Nanobody design against the UPF0102 protein CYA_0708

The binder covers a surface of CYA_0708, a UPF0102 protein from Cyanophyceae, made up of one face of a helix, a short stretch of strand, nearby loops and the C-terminal tail of the chain shown. All structures here are computed, and every outcome rests on a prediction of the interface rather than a measurement.

Target sequence: MPKRTSLQNMGEAGEACVRQYLEEQGWQILAQQWRCRWGELDLVASRAGELIFVEVKTRSGQGWDQKGLLAVGIQKQQRLIRAAQAFLSQHPDLAELACRFDVALVEQRPGKEGVSYALADYLQGAFELWE

Starting nanobody: EVQLQASGGGFVQPGGSLRLSCAASGYDFDIGIMGWFRQAPGKEREFVSAINIGGGDTTYYADSVKGRFTISRDNSKNTVYLQMNSLRAEDTATYYCAPALFPGRRGFQGFAAYWGQGTQVTVSS

Predicted complex (target, then binder):
Amino acid sequence: MPKRTSLQNMGEAGEACVRQYLEEQGWQILAQQWRCRWGELDLVASRAGELIFVEVKTRSGQGWDQKGLLAVGIQKQQRLIRAAQAFLSQHPDLAELACRFDVALVEQRPGKEGVSYALADYLQGAFELWE
Amino acid sequence: EVQLQASGGGFVQPGGSLRLSCAASGYDFDIGIMGWFRQAPGKEREFVSAINIGGGDTTYYADSVKGRFTISRDNSKNTVYLQMNSLRAEDTATYYCAPALFPGRRGFQGFAAYWGQGTQVTVSS
Repeated sequence: MPKRTSLQNMGEAGEACVRQYLEEQGWQILAQQWRCRWGELDLVASRAGELIFVEVKTRSGQGWDQKGLLAVGIQKQQRLIRAAQAFLSQHPDLAELACRFDVALVEQRPGKEGVSYALADYLQGAFELWE
Repeated sequence: EVQLQASGGGFVQPGGSLRLSCAASGYDFDIGIMGWFRQAPGKEREFVSAINIGGGDTTYYADSVKGRFTISRDNSKNTVYLQMNSLRAEDTATYYCAPALFPGRRGFQGFAAYWGQGTQVTVSS
């Protein structure tokens, strides 16, 4: 079996951090690392008439460059939209939930037992391409 | 670059029919939500109809067209259709097709990056 890299472990820890945050806010996680031929959805969650697709970015350190990383480039936005449409084809009962795309920034920090992960920023509705 | 081409518009008398087609190069319609939208001069673009392709082909209609318009797709082709019957002067607009999602109470919204020139439908009054 291929050995996991430290970047894969950090990415998974960041997603777990965001998953916990969403669950504490009352979201039900519907999917994690959901893949299709156009891309991957990091987290998909629902709550009372709402559906969110959350892109998770995990970094170490702080500064100007990290805030700039909340932006999702146009090519990535297009792949996320296609992946969301594929998800909704497989879950047609969710197609009329009010949906949006969010971005979460997770910071890797020193902790008591090595490293810890904390949500540094969360941008609701990080992009909209319909207008 | 993806291009969505709406076609099949024209002049028609009230009560008449038209069939619009939406075809793409570089965008597969085999799964996903595709929508029809329209815009009359001086008005905001509005939702007309959508189909969730590959998920049972569930269809959606704006109240103003329900019972008169039918959205469909060709099983063998990368094409979506809008059959418009019992046309009225109020249906006069430029019609566009686009991939769509449902962001909230305003109904389905199409992605602006995919708007083509559209196809003009004019119902004489």

Numbering runs sequentially along each chain, not by an antibody scheme. At the start, CDR1 lies against the target helix from Arg82 to Ser89 and reaches the loop residues Arg37 and Trp38. CDR2 meets the end of that helix, while CDR3 spans the helix, the strand around target Cys99 and the tail around target Trp130. Each round mutates the best binder so far, called the parent.

Round 1 makes P103S+R106G in CDR3, and the variant outperforms the starting design in silico. Binder Pro103 rests against target Trp130, whereas the serine meets Glu131. Position 106 has no stable contact in either form. The pose shifts: the binder's N-terminus gains contacts with target Ile74, Gln75 and Gln78, while CDR1 and CDR2 give up some at Leu88 and Ser89. A more flexible loop may allow this, though neither mutation can be credited alone. Both carry forward.

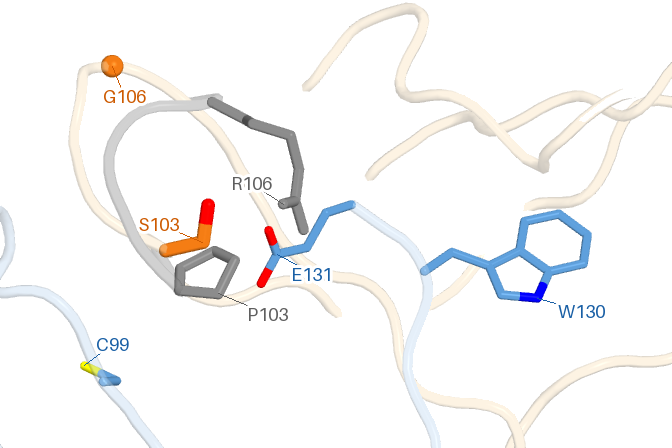
P103S+R106G near target Cys99, Trp130 and Glu131, with old side chains in gray, new ones in orange and target residues in blue. Dashes in these pictures mark polar contacts in a single prediction; the description keeps to bonds found in a majority of the models.

Round 2 tries I33S+S103I+G110P, which underperforms the parent in silico by a wide margin. In the parent, the backbone of CDR1 Ile33 hydrogen-bonds to target Gln85. In CDR3, Ser103 touches target Glu131, and Gly110 pairs backbone to backbone with target Trp130. The variant cannot be placed reliably, so its contacts offer no explanation.

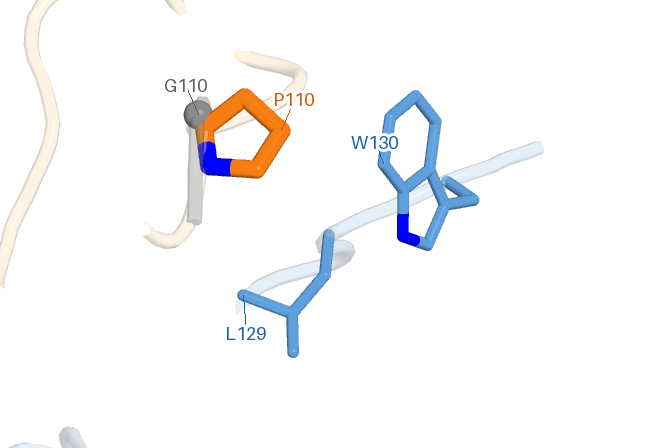
G110P beside target Leu129 and Trp130.

In round 3, the CDR3 pair P99W+Y114V heavily underperforms in silico. Binder Pro99 only grazes target Ile81 and Gln85, but Tyr114 lies against Gln78 and Ile81 and hydrogen-bonds to the Gln78 backbone. No dependable pose emerges for the variant. Valine lacks the tyrosine's reach and hydroxyl, and tryptophan may crowd the helix, but both explanations are conjecture.

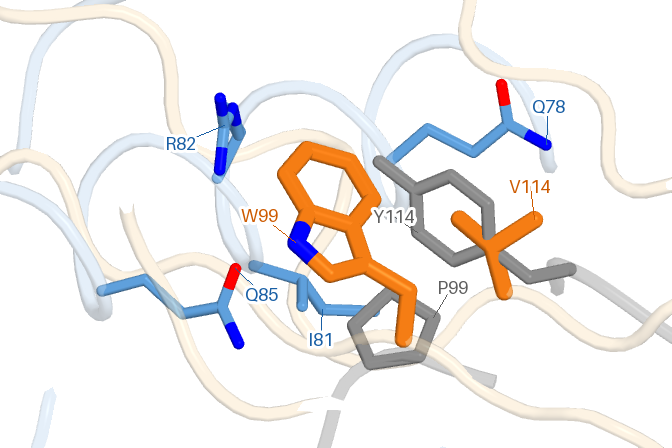
P99W+Y114V laid onto the parent's pose, with target Gln78, Ile81, Arg82 and Gln85.

Round 4 introduces Y27I+Y114E and underperforms the parent in silico. CDR1 Tyr27 leans on target Arg82 and hydrogen-bonds to Gln85, while isoleucine merely brushes Arg82. Glutamate at binder position 114 holds none of the tyrosine's contacts. The binder shifts, regaining hydrogen bonds at target Leu88 and Ser89 as its N-terminus leaves the other end of the helix. Either tyrosine, or both, may help set the pose by offering a broad ring and a polar tip together.

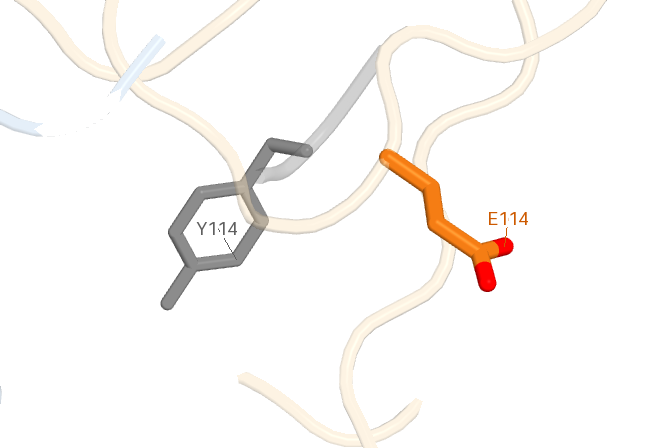
Y114E, with the parent laid onto the new pose.

Round 5 combines I33V+L101V+G110P, and the result underperforms sharply in silico. Binder Val33 keeps the backbone bond to target Gln85, and Pro110 keeps the one to Trp130 while adding packing there. Binder Leu101 reaches both Cys99 and Phe101 on the target strand, but the shorter valine reaches only Cys99. Binder Gln109 also loses its hydrogen bond to the Cys99 backbone, and Ser103 leaves target Glu131. Poorer filling beside the strand is a plausible cause, although the proline could also strain CDR3.

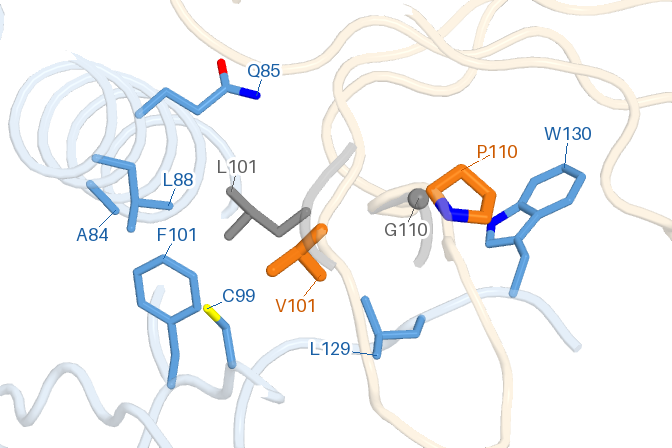
L101V+G110P among target Ala84, Gln85, Leu88, Cys99, Phe101 and Trp130.

With G32S+Y114T, round 6 greatly underperforms the parent in silico. CDR1 Gly32 skims target Gln85, and the serine settles against Leu88 instead. Binder Thr114 finds no lasting contact. The pose moves, bringing binder Asn52 to target Pro92 and binder Tyr60 to target Glu96, and the N-terminal contacts are lost again. Three different replacements of Tyr114 have now fared poorly, which suggests that the tyrosine matters, though each came with another mutation.

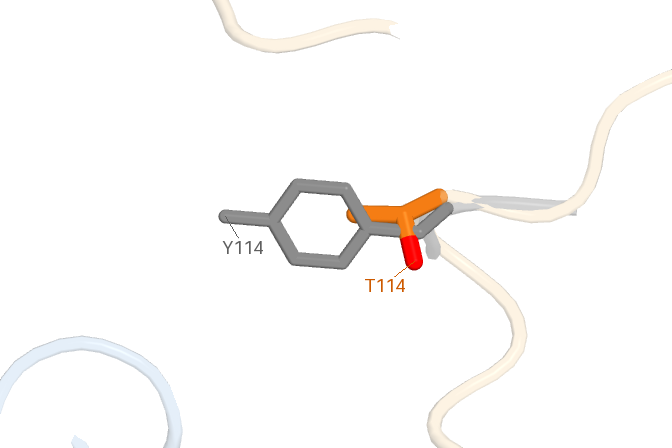
Y114T, with the parent superimposed on the new pose.

Round 7 brings I33V+F102P+R105G, which outperforms the parent in silico. CDR3 Phe102 lies against target Glu96, whereas proline nestles among Leu88, Ala95 and Cys99 and preserves the backbone pairing with Cys99. Its neighbor, binder Leu101, gains contact with target Ala84 and Gln85. The compact ring appears to suit this nonpolar spot between helix and strand. Binder Val33 retains its bond to Gln85, and Gly105 lightly touches target Glu96 where the arginine had no steady partner. The contacts point to the proline without isolating it, and all three mutations carry forward.

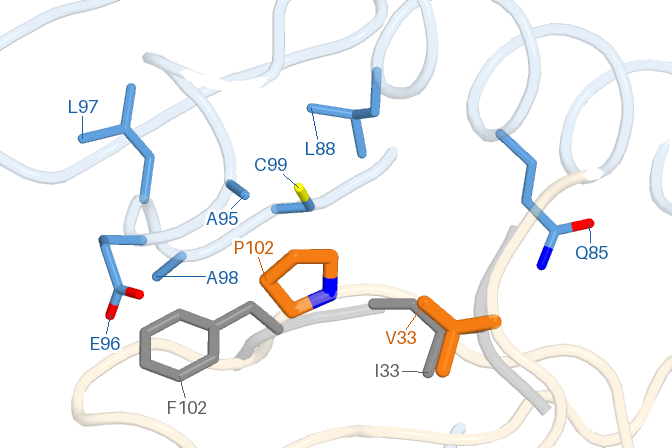
I33V+F102P with target Gln85, Leu88, Ala95, Glu96 and Cys99.

Round 8 tests D28Y+A113E and underperforms the new parent badly in silico. The backbone of CDR1 Asp28 bonds to target Arg82 in the parent, and CDR3 Ala113 fits against target Ile74 and Gln77 with a backbone bond to Gln78. The variant's placement is too uncertain to interpret. Glutamate may be too large for the alanine's space, and tyrosine removes a negative charge near target arginines.

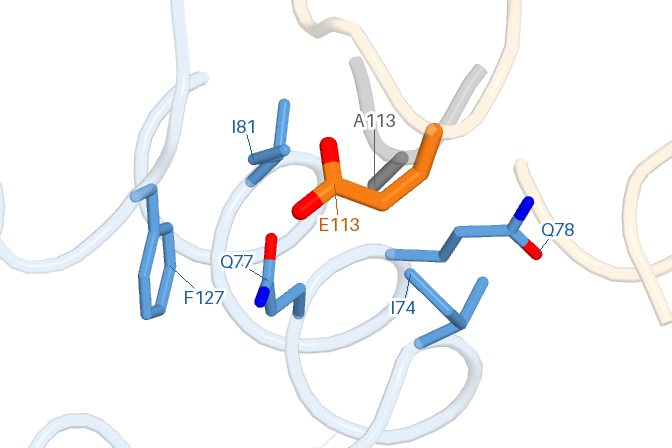
A113E laid onto the parent's pose, near target Ile74, Gln77, Gln78, Ile81 and Phe127.

In round 9, D28N+S103R+F108I underperforms in silico. Binder Arg103 adds a salt bridge to target Glu131, which the serine only touched, and position 108 stays at the fringe of the tail. However, binder Asn28 loses the backbone bond to target Arg82, and Pro102 loses both its pairing and its packing with target Cys99. The new charge pair apparently does not make up for those losses.

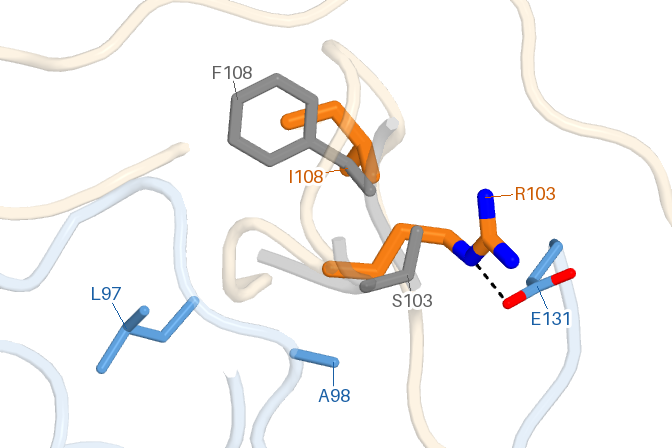
S103R+F108I near target Leu97, Ala98 and Glu131.

Round 10 applies A100V+P102F+S103P, a set that strongly underperforms in silico. Binder Val100 keeps the alanine's backbone bond to target Gln85, while the other two mutations restore starting residues. Binder Phe102 touches target Ala95 and Glu96 but gives up Leu88 and Cys99, and Pro103 trades target Glu131 for glancing contacts from Leu97 to Cys99. Binder Gln109 also loses its bond to Cys99, so CDR3 seems less well seated on the strand.

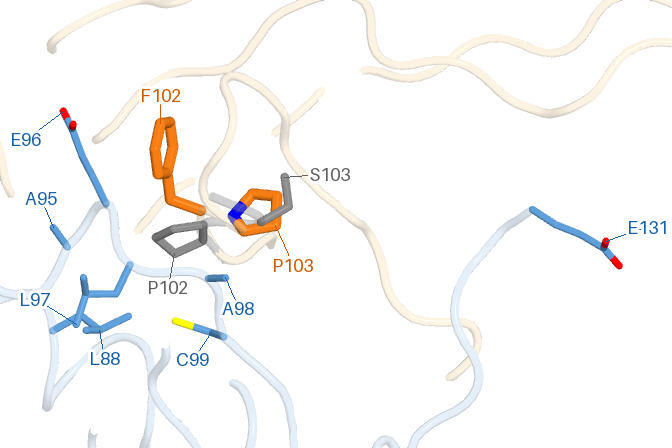
P102F+S103P with target Leu88, Ala95, Glu96, Cys99 and Glu131.

Round 11 pairs G32R+A113G, and in silico it underperforms by a large margin. Binder Arg32 makes more contact than the glycine did, bonding through its backbone to target Gln85 and touching Ser89. Around it, binder Ile31 comes off target Trp38 and Ala86, and Asp30 loses its salt bridge to Arg82, although Asp28 gains one to Arg37. Binder Gly113 keeps the bond to target Gln78 but has no methyl group to set against Ile74 and Gln77. Lost packing at either site could account for the result.

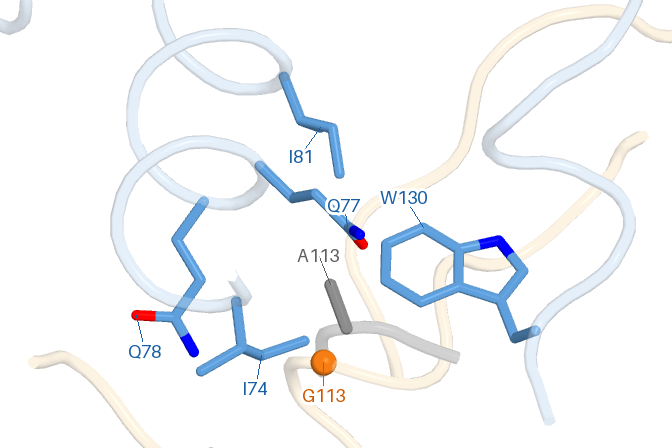
A113G beside target Ile74, Gln77, Gln78, Ile81 and Trp130.

Round 12 makes P102F+S103P alone, which underperforms steeply in silico. Binder Phe102 holds the backbone pairing with target Cys99 this time, but none of the proline's packing, and Pro103 only skirts the strand. Binder Leu101 withdraws from target Ala84 and Gln85, and Gln109 again loses its bond to Cys99. This pair is therefore enough to cause a large predicted loss without A100V.

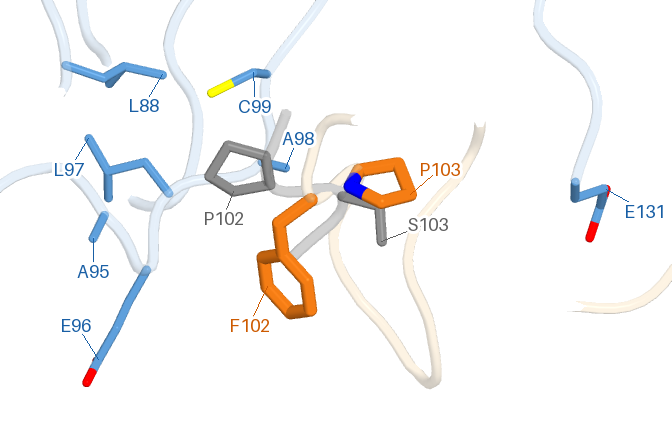
P102F+S103P near target Leu88, Glu131 and the stretch from Ala95 to Cys99.

Round 13 tries D30E+A100V and outperforms the parent in silico. CDR1 Asp30 forms salt bridges with target Arg37 and Arg82. The longer glutamate keeps only Arg37, but binder Asp28 now bridges both arginines, and Ile31 adds contact with target Gln85. Binder Val100 makes the same backbone bond to Gln85 as alanine. Better sharing of the basic patch between two acids may explain the gain, though the valine could contribute. Both mutations carry forward.

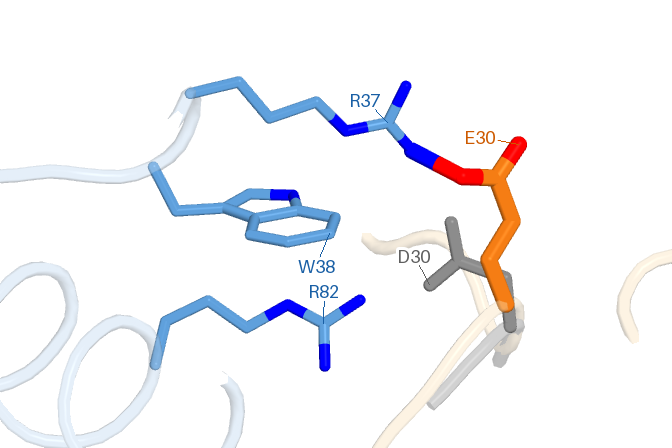
D30E with target Arg37, Trp38 and Arg82.

In round 14, S103V+Q109S underperforms this parent in silico. Binder position 103 makes only faint contact before and after. Serine at 109 still touches target Leu129 but lacks the glutamine's hydrogen bond to the Cys99 backbone, presumably because it is too short. Binder Leu101 and Pro102 also lose packing against the helix, which suggests that the surrounding loop loosens.

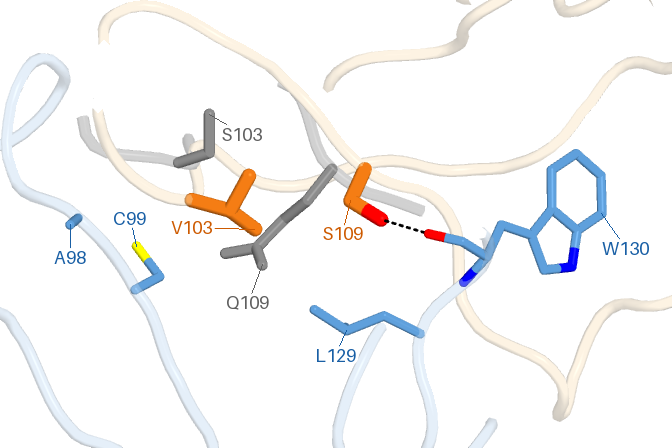
S103V+Q109S near target Ala98, Cys99, Leu129 and Trp130.

Round 15 makes L101T+F111V in CDR3, and the variant underperforms severely in silico. In the parent, Leu101 contacts target Ala84, Gln85, Cys99 and Phe101, while Phe111 sits among target Ile81, Phe101, Phe127 and Leu129. The variant has no trustworthy pose, but two smaller side chains, one of them polar, would be expected to underfill this largely hydrophobic surface.

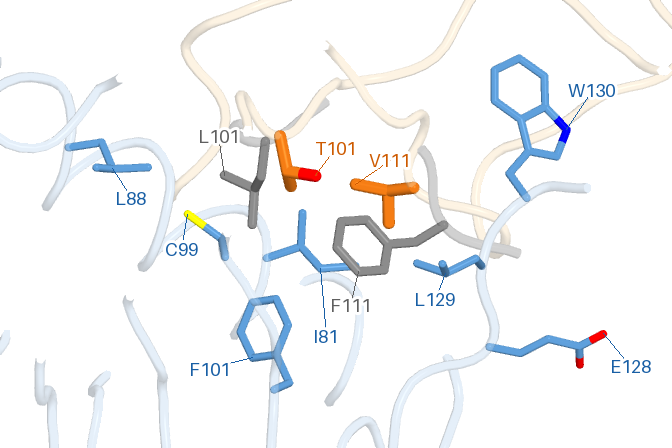
L101T+F111V laid onto the parent's pose, with target Ile81, Leu88, Cys99, Phe101 and Leu129.

The best design overall comes from round 13. It carries D30E+I33V+A100V+F102P+P103S+R105G+R106G, far outperforms the starting design in silico, and has a confidently predicted interface.

Final nanobody: EVQLQASGGGFVQPGGSLRLSCAASGYDFEIGVMGWFRQAPGKEREFVSAINIGGGDTTYYADSVKGRFTISRDNSKNTVYLQMNSLRAEDTATYYCAPVLPSGGGGFQGFAAYWGQGTQVTVSS

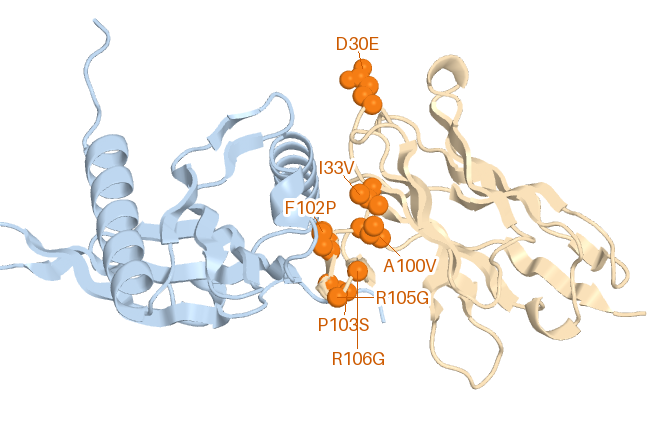
The whole final complex, with the target in pale blue, the binder in pale orange and side chains that differ from the start as orange spheres.

The predictions favor a binder whose CDR3 fills the nonpolar surface between the target's helix, strand and tail, with leucine at 101, a compact proline at 102 and an aromatic ring at 111. Backbone pairing frames this packing, joining binder positions 102, 110 and 112 to target Cys99, Trp130 and Glu128 respectively. A long polar side chain at 109 reaches the strand backbone, and framework residues Phe37, Arg45, Tyr96 and Trp115 gather around target Trp130.

Along the helix, the favored binder residues are tyrosines at 27 and 114, a hydrophobic Ile31 and a small Ala113, with acids at 28 and 30 facing target Arg37 and Arg82. Because the mutations came in groups, these individual preferences remain inferences. The predictions argue against shrinking 101, 109 or 111, replacing Tyr114 or Ala113, removing the charge at 28, restoring Phe102 together with Pro103, or accepting a peripheral salt bridge at the cost of the pairing with target Cys99.